# Substitutions in a minibinder against a GNAT-family N-acetyltransferase

An arginine in a surface loop is the most distinctive residue of this site: a positive charge beside a broad nonpolar face. The target is a GNAT superfamily N-acetyltransferase from Streptomyces, a family that transfers acetyl groups from acetyl-CoA. Structures and binding changes alike come from a computational model that scores predicted interfaces; nothing here is measured.

Target sequence: MRRAHGDDEVRNWFSYVVVPKCETWVAVAEGSVIGLLVLDGEELEQLYLDPSWRGRGVGDRFMDLAKQQRPDGLGLWTFQVNGPAQRFYERHGFIAVEHTDGLRNEEHEPDVRYTWQPHE

Starting binder, 83 residues: MKILVKLTKDKGYAEIEIDEDGNIVNVSVYEDLENIEVDGLTLEEIIESMKEIYNENIKEFLEAIKKGEEPPYPLSNLYKKLI

A model of the two together, with the target as the first chain:
Amino acid sequence: MRRAHGDDEVRNWFSYVVVPKCETWVAVAEGSVIGLLVLDGEELEQLYLDPSWRGRGVGDRFMDLAKQQRPDGLGLWTFQVNGPAQRFYERHGFIAVEHTDGLRNEEHEPDVRYTWQPHE
Amino acid sequence: MKILVKLTKDKGYAEIEIDEDGNIVNVSVYEDLENIEVDGLTLEEIIESMKEIYNENIKEFLEAIKKGEEPPYPLSNLYKKLI
């Protein structure tokens, strides 16, 4: 994985694409943004936490929120090398349904498709 | 205390107050995203912080891969192209 985007590129993406076109949430604590969650339709597009706030339940709260906002189900992609993310999503009831060689993603890293369905 | 803030430029924003046990204890909805002020933060500051969190997570992921270490948790895929 060899992708990096410029500072202005990322800021413009959040300002002009993510916030206007996706359901975007931030977590705020102690005067600081400590995490973000982006939902696009039933896709969980992004879930990132400030490194100093990890392991404190913020991710769990974002996952509860995502399920509440998408009661019909969620899907996401994460990289196969990202064991912690896979364990986190599996703990929250996501099931791996497809593994890829990553040739279709921008990073060219093998990824895995996870889906979550409400109690059915 | 943590506050979850929904950002929607054309619909305003919502603040959700969460207590130390993780329960939602208050929900407030506002119609003016451009004048958001949450815990002293403006919209511009919130977007800048989102960018910084995104970039730090990507940097950590790439560094972990270079070192042969387990990447940071959690990280969703990056299929969507930036601008």

The arginine is Arg54. In the starting model, the binder's Asn57 and Glu60 both reach it from a helix that also covers the target's Phe14, Val26, Val33 and Leu36. The binder's first strand pairs with the target strand containing Thr24, Val26 and Val28, and its C-terminal loop runs past Trp77 and Trp13. Each candidate below is compared with the running best, which at first is the starting binder.

## I3A and F61L

The candidate with I3A and F61L has unchanged predicted affinity, so the running best stays. Position 3, on the first strand, keeps its backbone pairing with Val28, which does not depend on the side chain. On the helix, Phe61 touches Met1, Phe79 and Val81, while Leu61 keeps only Phe79. Nearby Ile65 shifts onto Phe79, which may offset part of that loss.

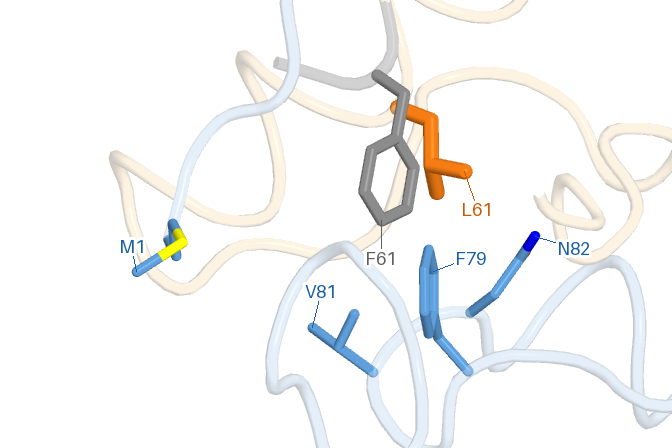
Close-up of F61L, with the old side chain in gray, the new one in orange and the target's Met1, Phe79, Val81 and Asn82 in blue. The close-ups each come from a single predicted structure, whose polar contacts are dashed; a bond that most other predictions lack is treated as absent in the text.

## V38I, E48D and I53Y

Combining V38I, E48D and I53Y gives weaker predicted binding, and none of the three is kept. Helix residue Ile53 sits among Val33, Ile34, Leu36, Tyr48, Leu49 and Asp50. Tyr53 hydrogen-bonds to Asp50 and the backbone of Val33, but loses Ile34, Leu36 and Leu49. Asp48 retains the salt bridge with Arg11, and loop residue Ile38 makes only loose contact with Val28. The likeliest weakness is a polar group replacing nonpolar contact at position 53, though the trial does not isolate it.

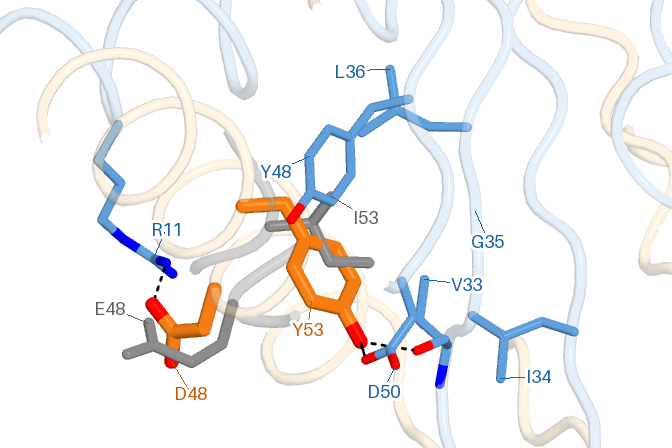
Close-up of I53Y and E48D, with the target's Arg11, Val33, Ile34, Gly35, Leu36, Tyr48 and Asp50.

## N77D

N77D is superior by the score and becomes part of the running best. Position 77 lies in the C-terminal loop, alongside a target strand. Asn77 hydrogen-bonds through its side chain to the backbone of Trp77. Asp77 instead reaches the backbone of Thr78 and Phe79, while its own backbone pairs with that of Trp77. The fuller hydrogen bonding probably outweighs the nearby like charge of Asp111.

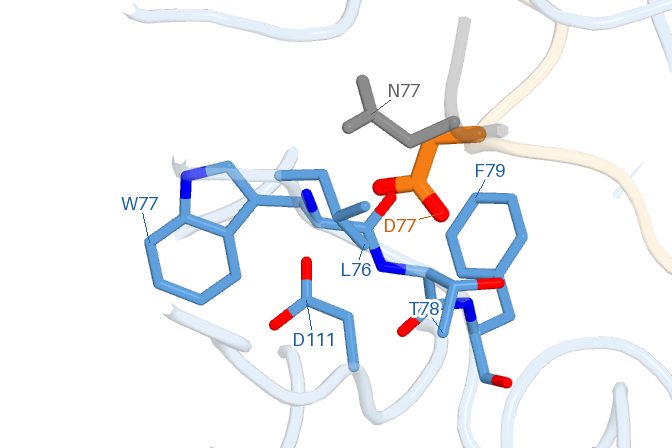
Close-up of N77D, with the target's Leu76, Trp77, Thr78, Phe79 and Asp111.

## K2L and Y73E

K2L and Y73E together are predicted to be advantageous, and both are carried forward. Lys2, at the start of the first strand, rests on Ile34 and Trp53; Leu2 lies loosely near Ala27, Val28, Ala29, Ile34 and Arg61. In the loop, Tyr73 touches Leu49 and Arg54, whereas Glu73 settles against Pro84. Leucine plausibly suits the mostly nonpolar surroundings of position 2 better than a charge does, but the contacts do not fully explain the gain or divide it between the two substitutions.

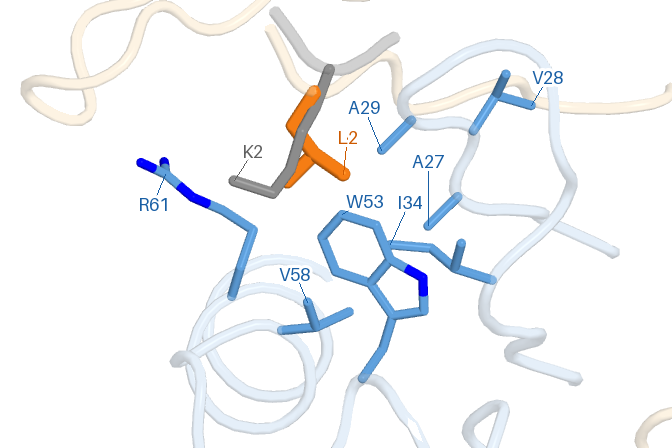
Close-up of K2L, with the target's Ala27, Val28, Ala29, Ile34, Trp53, Val58 and Arg61.

## K51R, L78M and L82N

With K51R, L78M and L82N, the predicted effect is neutral, and the running best is retained. Helix residue Arg51 reproduces every contact of Lys51: Asp7, Val10 and Arg11, including the salt bridge with Asp7. That fits a swap of one positive charge for another. In the loop, Met78 gains Phe79, while Asn82 loses the firm hold that Leu82 has on His5 and Trp13. Neighboring Ile83 moves onto Trp13, perhaps compensating.

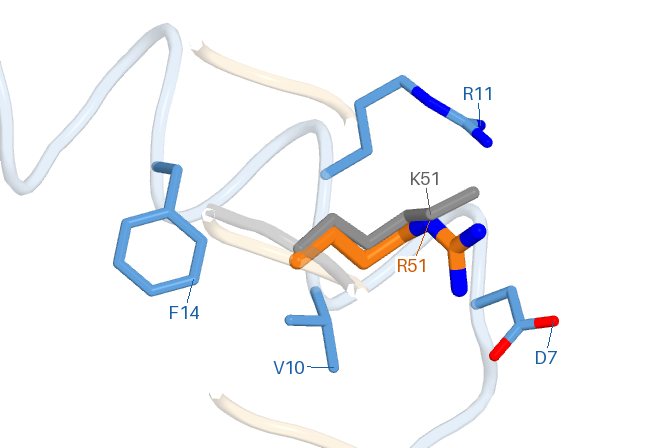
Close-up of K51R, with the target's Asp7, Val10, Arg11 and Phe14.

## K51F and L78F

The pair K51F and L78F is predicted to be tolerated, with no clear gain or loss, and is not adopted. Phe51 still lies against Asp7, Val10 and Arg11 but gives up the salt bridge with Asp7. Phe78 touches Met1, Phe79 and Glu107, where Leu78 only grazes Tyr48. New nonpolar contact may balance the lost charge pair, although the two effects cannot be separated.

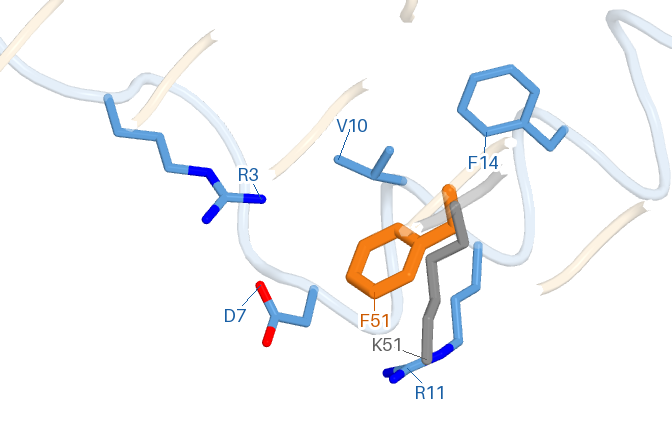
Close-up of K51F, with the target's Arg3, Asp7, Val10, Arg11 and Phe14.

## A14I, L33Q and L78F

Predicted affinity is higher with A14I, L33Q and L78F, and all three join the running best. Position 14, on the second strand, has no steady target contact before or after. Position 33, in a loop, stays only loosely near Val19. Phe78 now rests on Tyr48 and Phe79, an aromatic setting that suits its ring. Elsewhere, Lys6 gains a salt bridge with Glu23. Phe78 is the most visible change at the interface, but the gain belongs to the set.

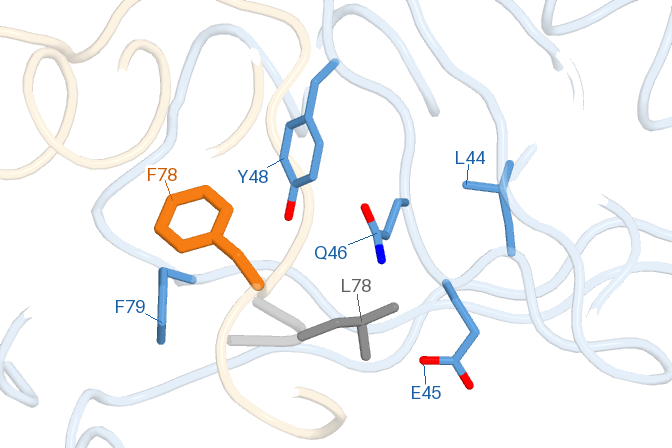
Close-up of L78F, with the target's Leu44, Glu45, Gln46, Tyr48 and Phe79.

## F78H

F78H leaves predicted binding essentially level, so Phe78 stays. His78 trades Tyr48 for Trp77, Thr78 and Asp111, keeps Phe79, and hydrogen-bonds to Asp111. Meanwhile, the binder's Asp77 loses its backbone pairing with Trp77. The new polar contact may roughly cancel that loss.

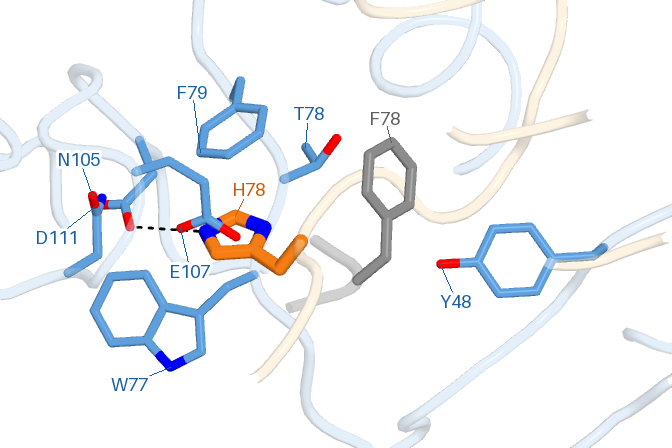
Close-up of F78H, with the target's Tyr48, Trp77, Thr78, Phe79, Asn105, Glu107 and Asp111.

## K6R, I46V and F61Y

The set K6R, I46V and F61Y is inferior by the score and is dropped. On the first strand, Arg6 still touches Glu23 and Trp25 but no longer forms the salt bridge that Lys6 makes with Glu23. On the helix, Val46 holds the same Val26 and Val33 contacts as Ile46. Tyr61 keeps Phe79 and Val81 but loses Met1 and Asn82. The missing salt bridge and reduced contact at 61 are plausible causes, with no way to rank them.

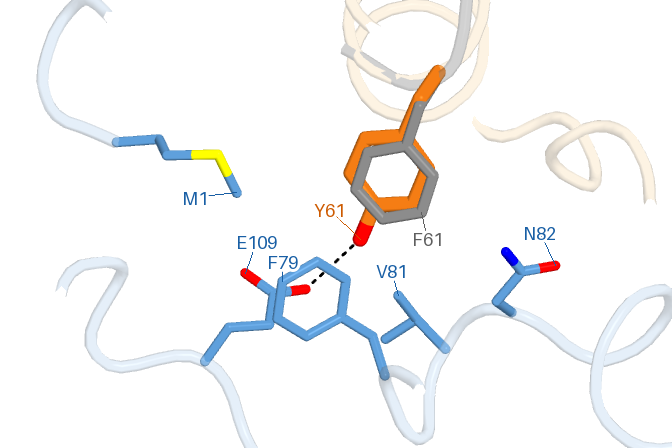
Close-up of F61Y, with the target's Met1, Phe79, Val81, Asn82 and Glu109.

## Y79W

For Y79W, predicted affinity is much the same, and Tyr79 remains. This loop residue only brushes Glu106 and Glu107, and Trp79 has no steady contact at all. Nearby, Glu73 leaves Pro84 and Asp77 loses its contacts with Trp77, yet the score hardly responds. The contacts do not explain that tolerance.

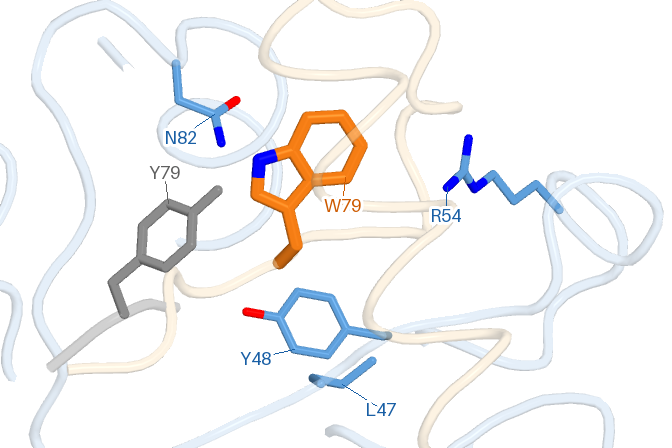
Close-up of Y79W, with the old binder laid onto the new pose and the target's Leu47, Tyr48, Arg54 and Asn82.

## L41K

L41K is predicted to be damaging, and Leu41 is kept. In its loop, Leu41 lies against Val28, Gly31 and Ser32. Lys41 hydrogen-bonds through its side chain to the backbone of Gly31 and touches Ser32 and Val33, but loses Val28. As a single substitution, it ties the loss to this position; a charge probably fits poorly beside these valines. Lys6 also loses its salt bridge with Glu23.

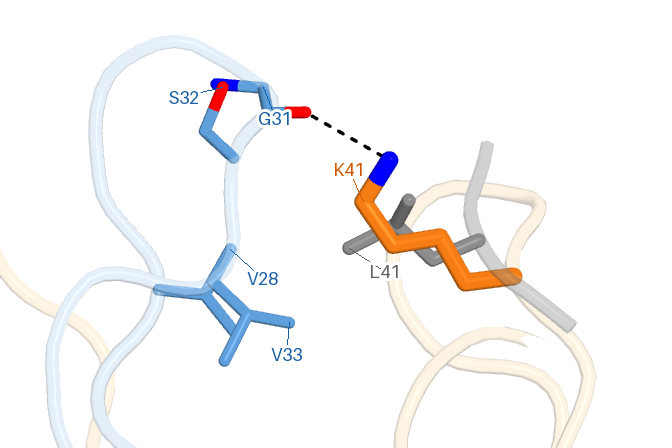
Close-up of L41K, with the target's Val28, Gly31, Ser32 and Val33.

## M50A

M50A makes predicted binding far weaker, and Met50 is retained. From the helix, Met50 covers Phe14 and Val26; Ala50 reaches only Phe14. The small side chain probably leaves this nonpolar area underfilled. The binder's Ile53 also loses Leu36, and Lys81 loses its contacts with Trp13.

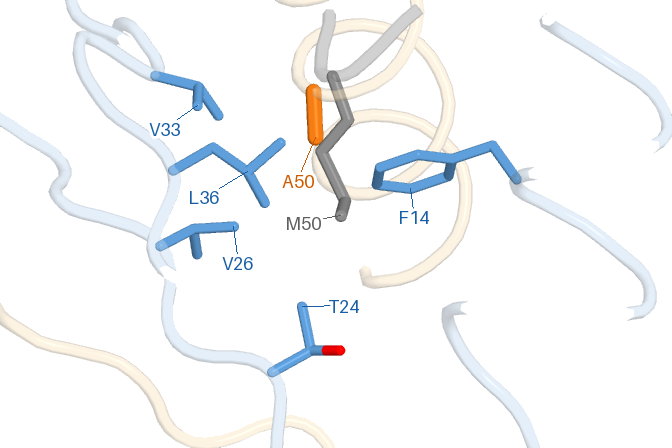
Close-up of M50A, with the target's Phe14, Thr24, Val26, Val33 and Leu36.

## N57Q and E73D

N57Q and E73D produce no real change in predicted affinity, and neither is taken up. Helix residue Gln57 preserves all of Asn57's contacts: Tyr48, the backbone of Leu49 and Arg54. The shared amide group makes this unsurprising. In the loop, the shorter Asp73 gives up Glu73's contact with Pro84 and its backbone hydrogen bond to Arg54, apparently at little cost.

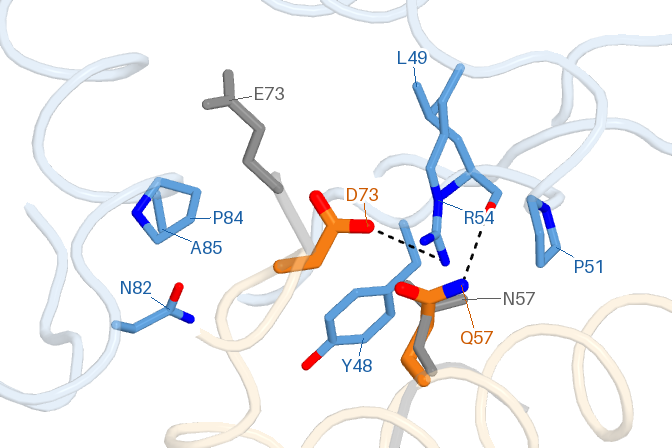
Close-up of N57Q and E73D, with the target's Tyr48, Leu49, Pro51, Arg54, Asn82, Pro84 and Ala85.

## D77S

D77S is predicted to be tolerated, performing on a par with Asp77, which stays. Ser77 keeps the backbone pairing with Trp77, and its side chain hydrogen-bonds to that residue's backbone. It also removes the negative charge near Asp111. Hydrogen bonding, rather than charge, may therefore be what matters here.

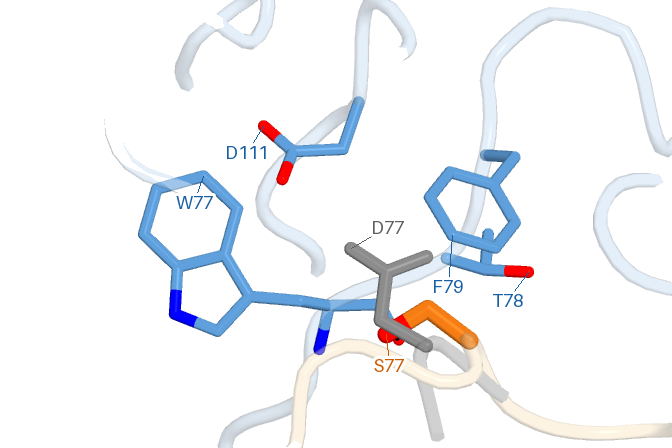
Close-up of D77S, with the target's Trp77, Thr78, Phe79 and Asp111.

## K81Y, L82I and I83F

Together, K81Y, L82I and I83F are neutral by the score, and the running best stands. At the C-terminal end, Lys81 touches Trp13 and pairs with Glu45; Tyr81 loses both and lies loosely near Trp77. Ile82 keeps Trp13 but not His5 or Val10, while Phe83 gains His5 and Trp13. The added aromatic contact may make up for the lost salt bridge.

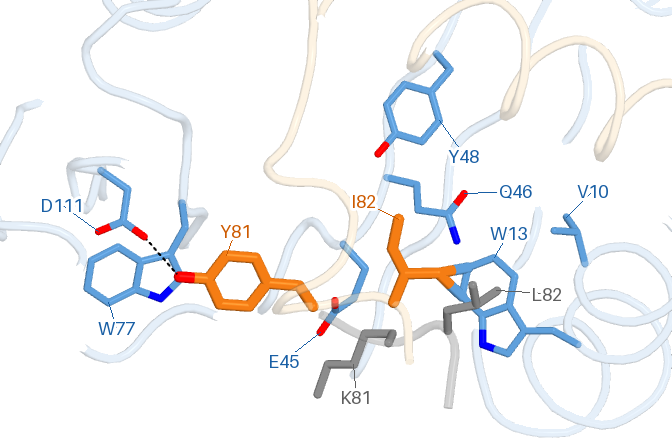
Close-up of K81Y and L82I, with the target's Val10, Trp13, Glu45, Gln46, Tyr48, Trp77 and Asp111.

## E70D

No meaningful shift in predicted binding follows E70D, and Glu70 remains. Asp70, in the loop after the helix, maintains both the contact with Pro84 and the salt bridge with Arg87. The preserved negative charge fits this result.

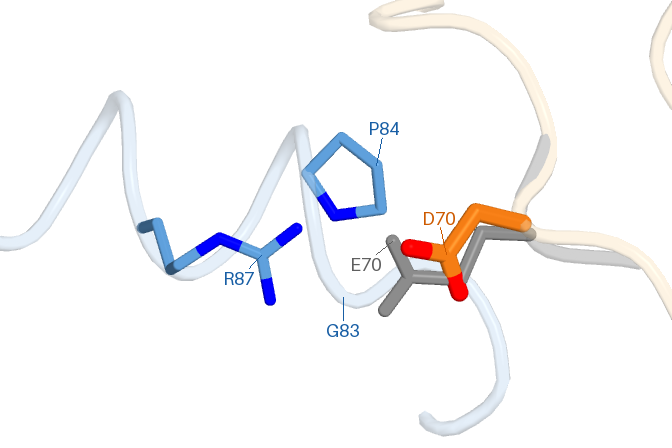
Close-up of E70D, with the target's Gly83, Pro84 and Arg87.

## E70R

E70R also scores level with the running best and is not carried forward. Arg70 stays against Pro84 but replaces the salt bridge with a like charge near Arg87. The predicted indifference suggests that this charge pair contributes little.

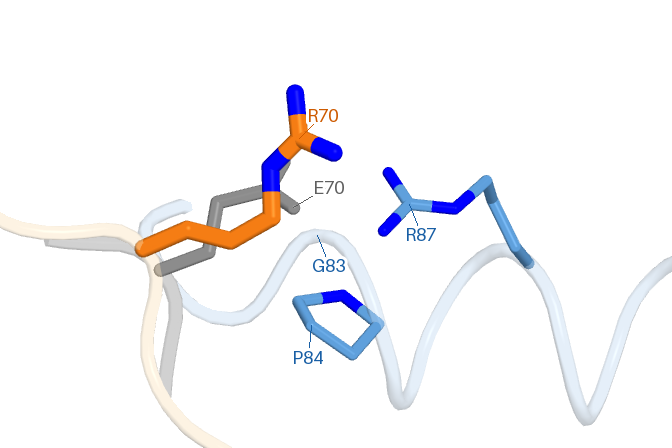
Close-up of E70R, with the target's Gly83, Pro84 and Arg87.

## L75Y

L75Y has a negligible predicted effect, so Leu75 stays. This loop residue touches its surroundings only lightly. Tyr75 rests on Leu47, Leu49 and Phe88, and its backbone hydrogen-bonds to Tyr89. Why these additions bring no gain is unclear, though Lys81 loses its backbone hydrogen bond to Trp13.

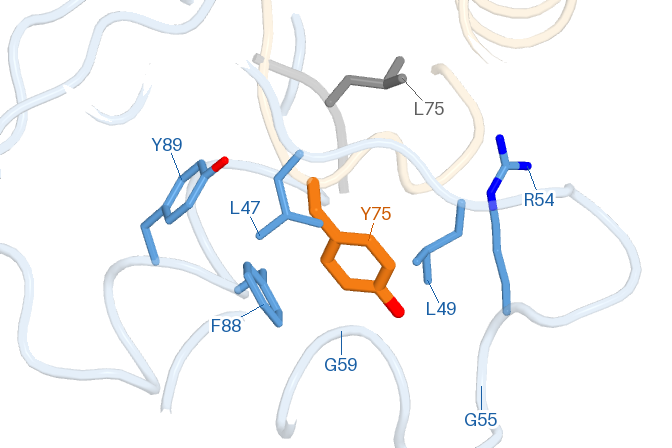
Close-up of L75Y, with the target's Leu47, Leu49, Arg54, Gly55, Gly59, Phe88 and Tyr89.

## Y79F

Y79F matches the running best in predicted affinity, and Tyr79 is retained. Phe79 lies loosely near Glu107, much as Tyr79 does near Glu106 and Glu107. Removing the hydroxyl seems to matter little at so lightly held a position.

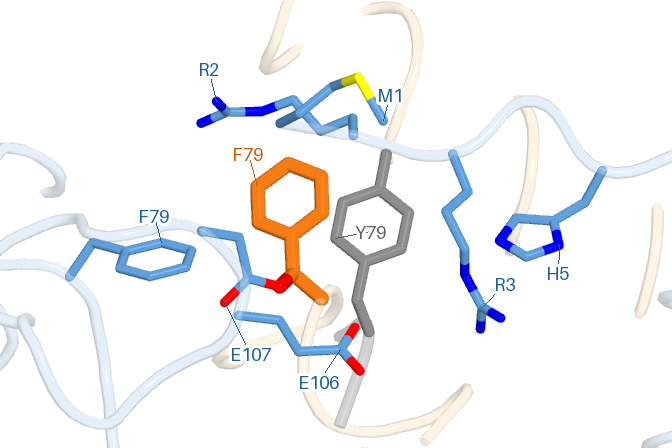
Close-up of Y79F, with the target's Met1, Arg2, Arg3, His5, Phe79, Glu106 and Glu107.

## The best design

The overall best carries K2L, A14I, L33Q, Y73E, N77D and L78F. Its predicted affinity is far higher than that of the starting binder, and its modelled interface is confident.

Best design: MLILVKLTKDKGYIEIEIDEDGNIVNVSVYEDQENIEVDGLTLEEIIESMKEIYNENIKEFLEAIKKGEEPPEPLSDFYKKLI

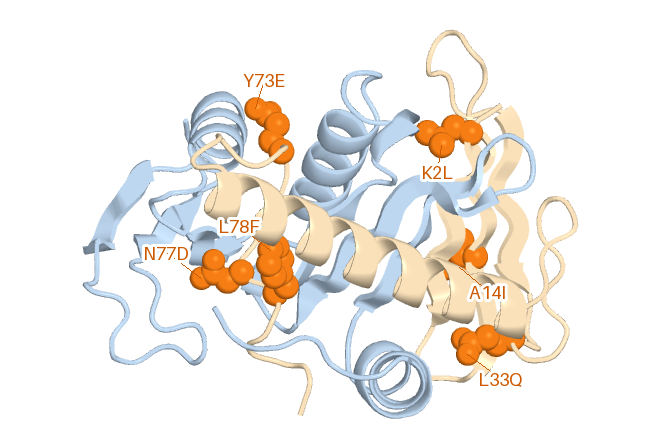
The whole final complex, with the target in pale blue, the binder in pale orange and the side chains that differ from the start as orange spheres.

## What this target wants from a binder

The predictions favor a nonpolar helix face against Phe14, Val26, Val33 and Leu36. Position 50 needs a long, nonpolar side chain such as methionine; alanine is the change to avoid most. Position 41 favors leucine over lysine. Isoleucine at 53 looks preferable to tyrosine, but that evidence comes from a combined trial.

Along the edge strand, backbone pairing by positions 3, 5 and 7 forms a frame, and I3A, tried with F61L, leaves it intact at position 3. At 77, a small polar side chain that can hydrogen-bond suits the strand at Trp77 to Phe79: aspartate scores above asparagine, and serine matches aspartate. At 78, an aromatic ring is a reasonable choice, with phenylalanine and histidine level, though the gain on introducing phenylalanine came with two other changes. Leucine at 2 and glutamate at 73 are favored only as a pair.

Charge needs more caution. Glu48 and Glu60 face Arg11 and Arg54 sensibly, but no trial removes either charge. At 70, reversing the charge beside Arg87 costs nothing noticeable. Positions 75 and 79 tolerate the changes tried, so the predictions favor protecting the central nonpolar contacts before refining this edge.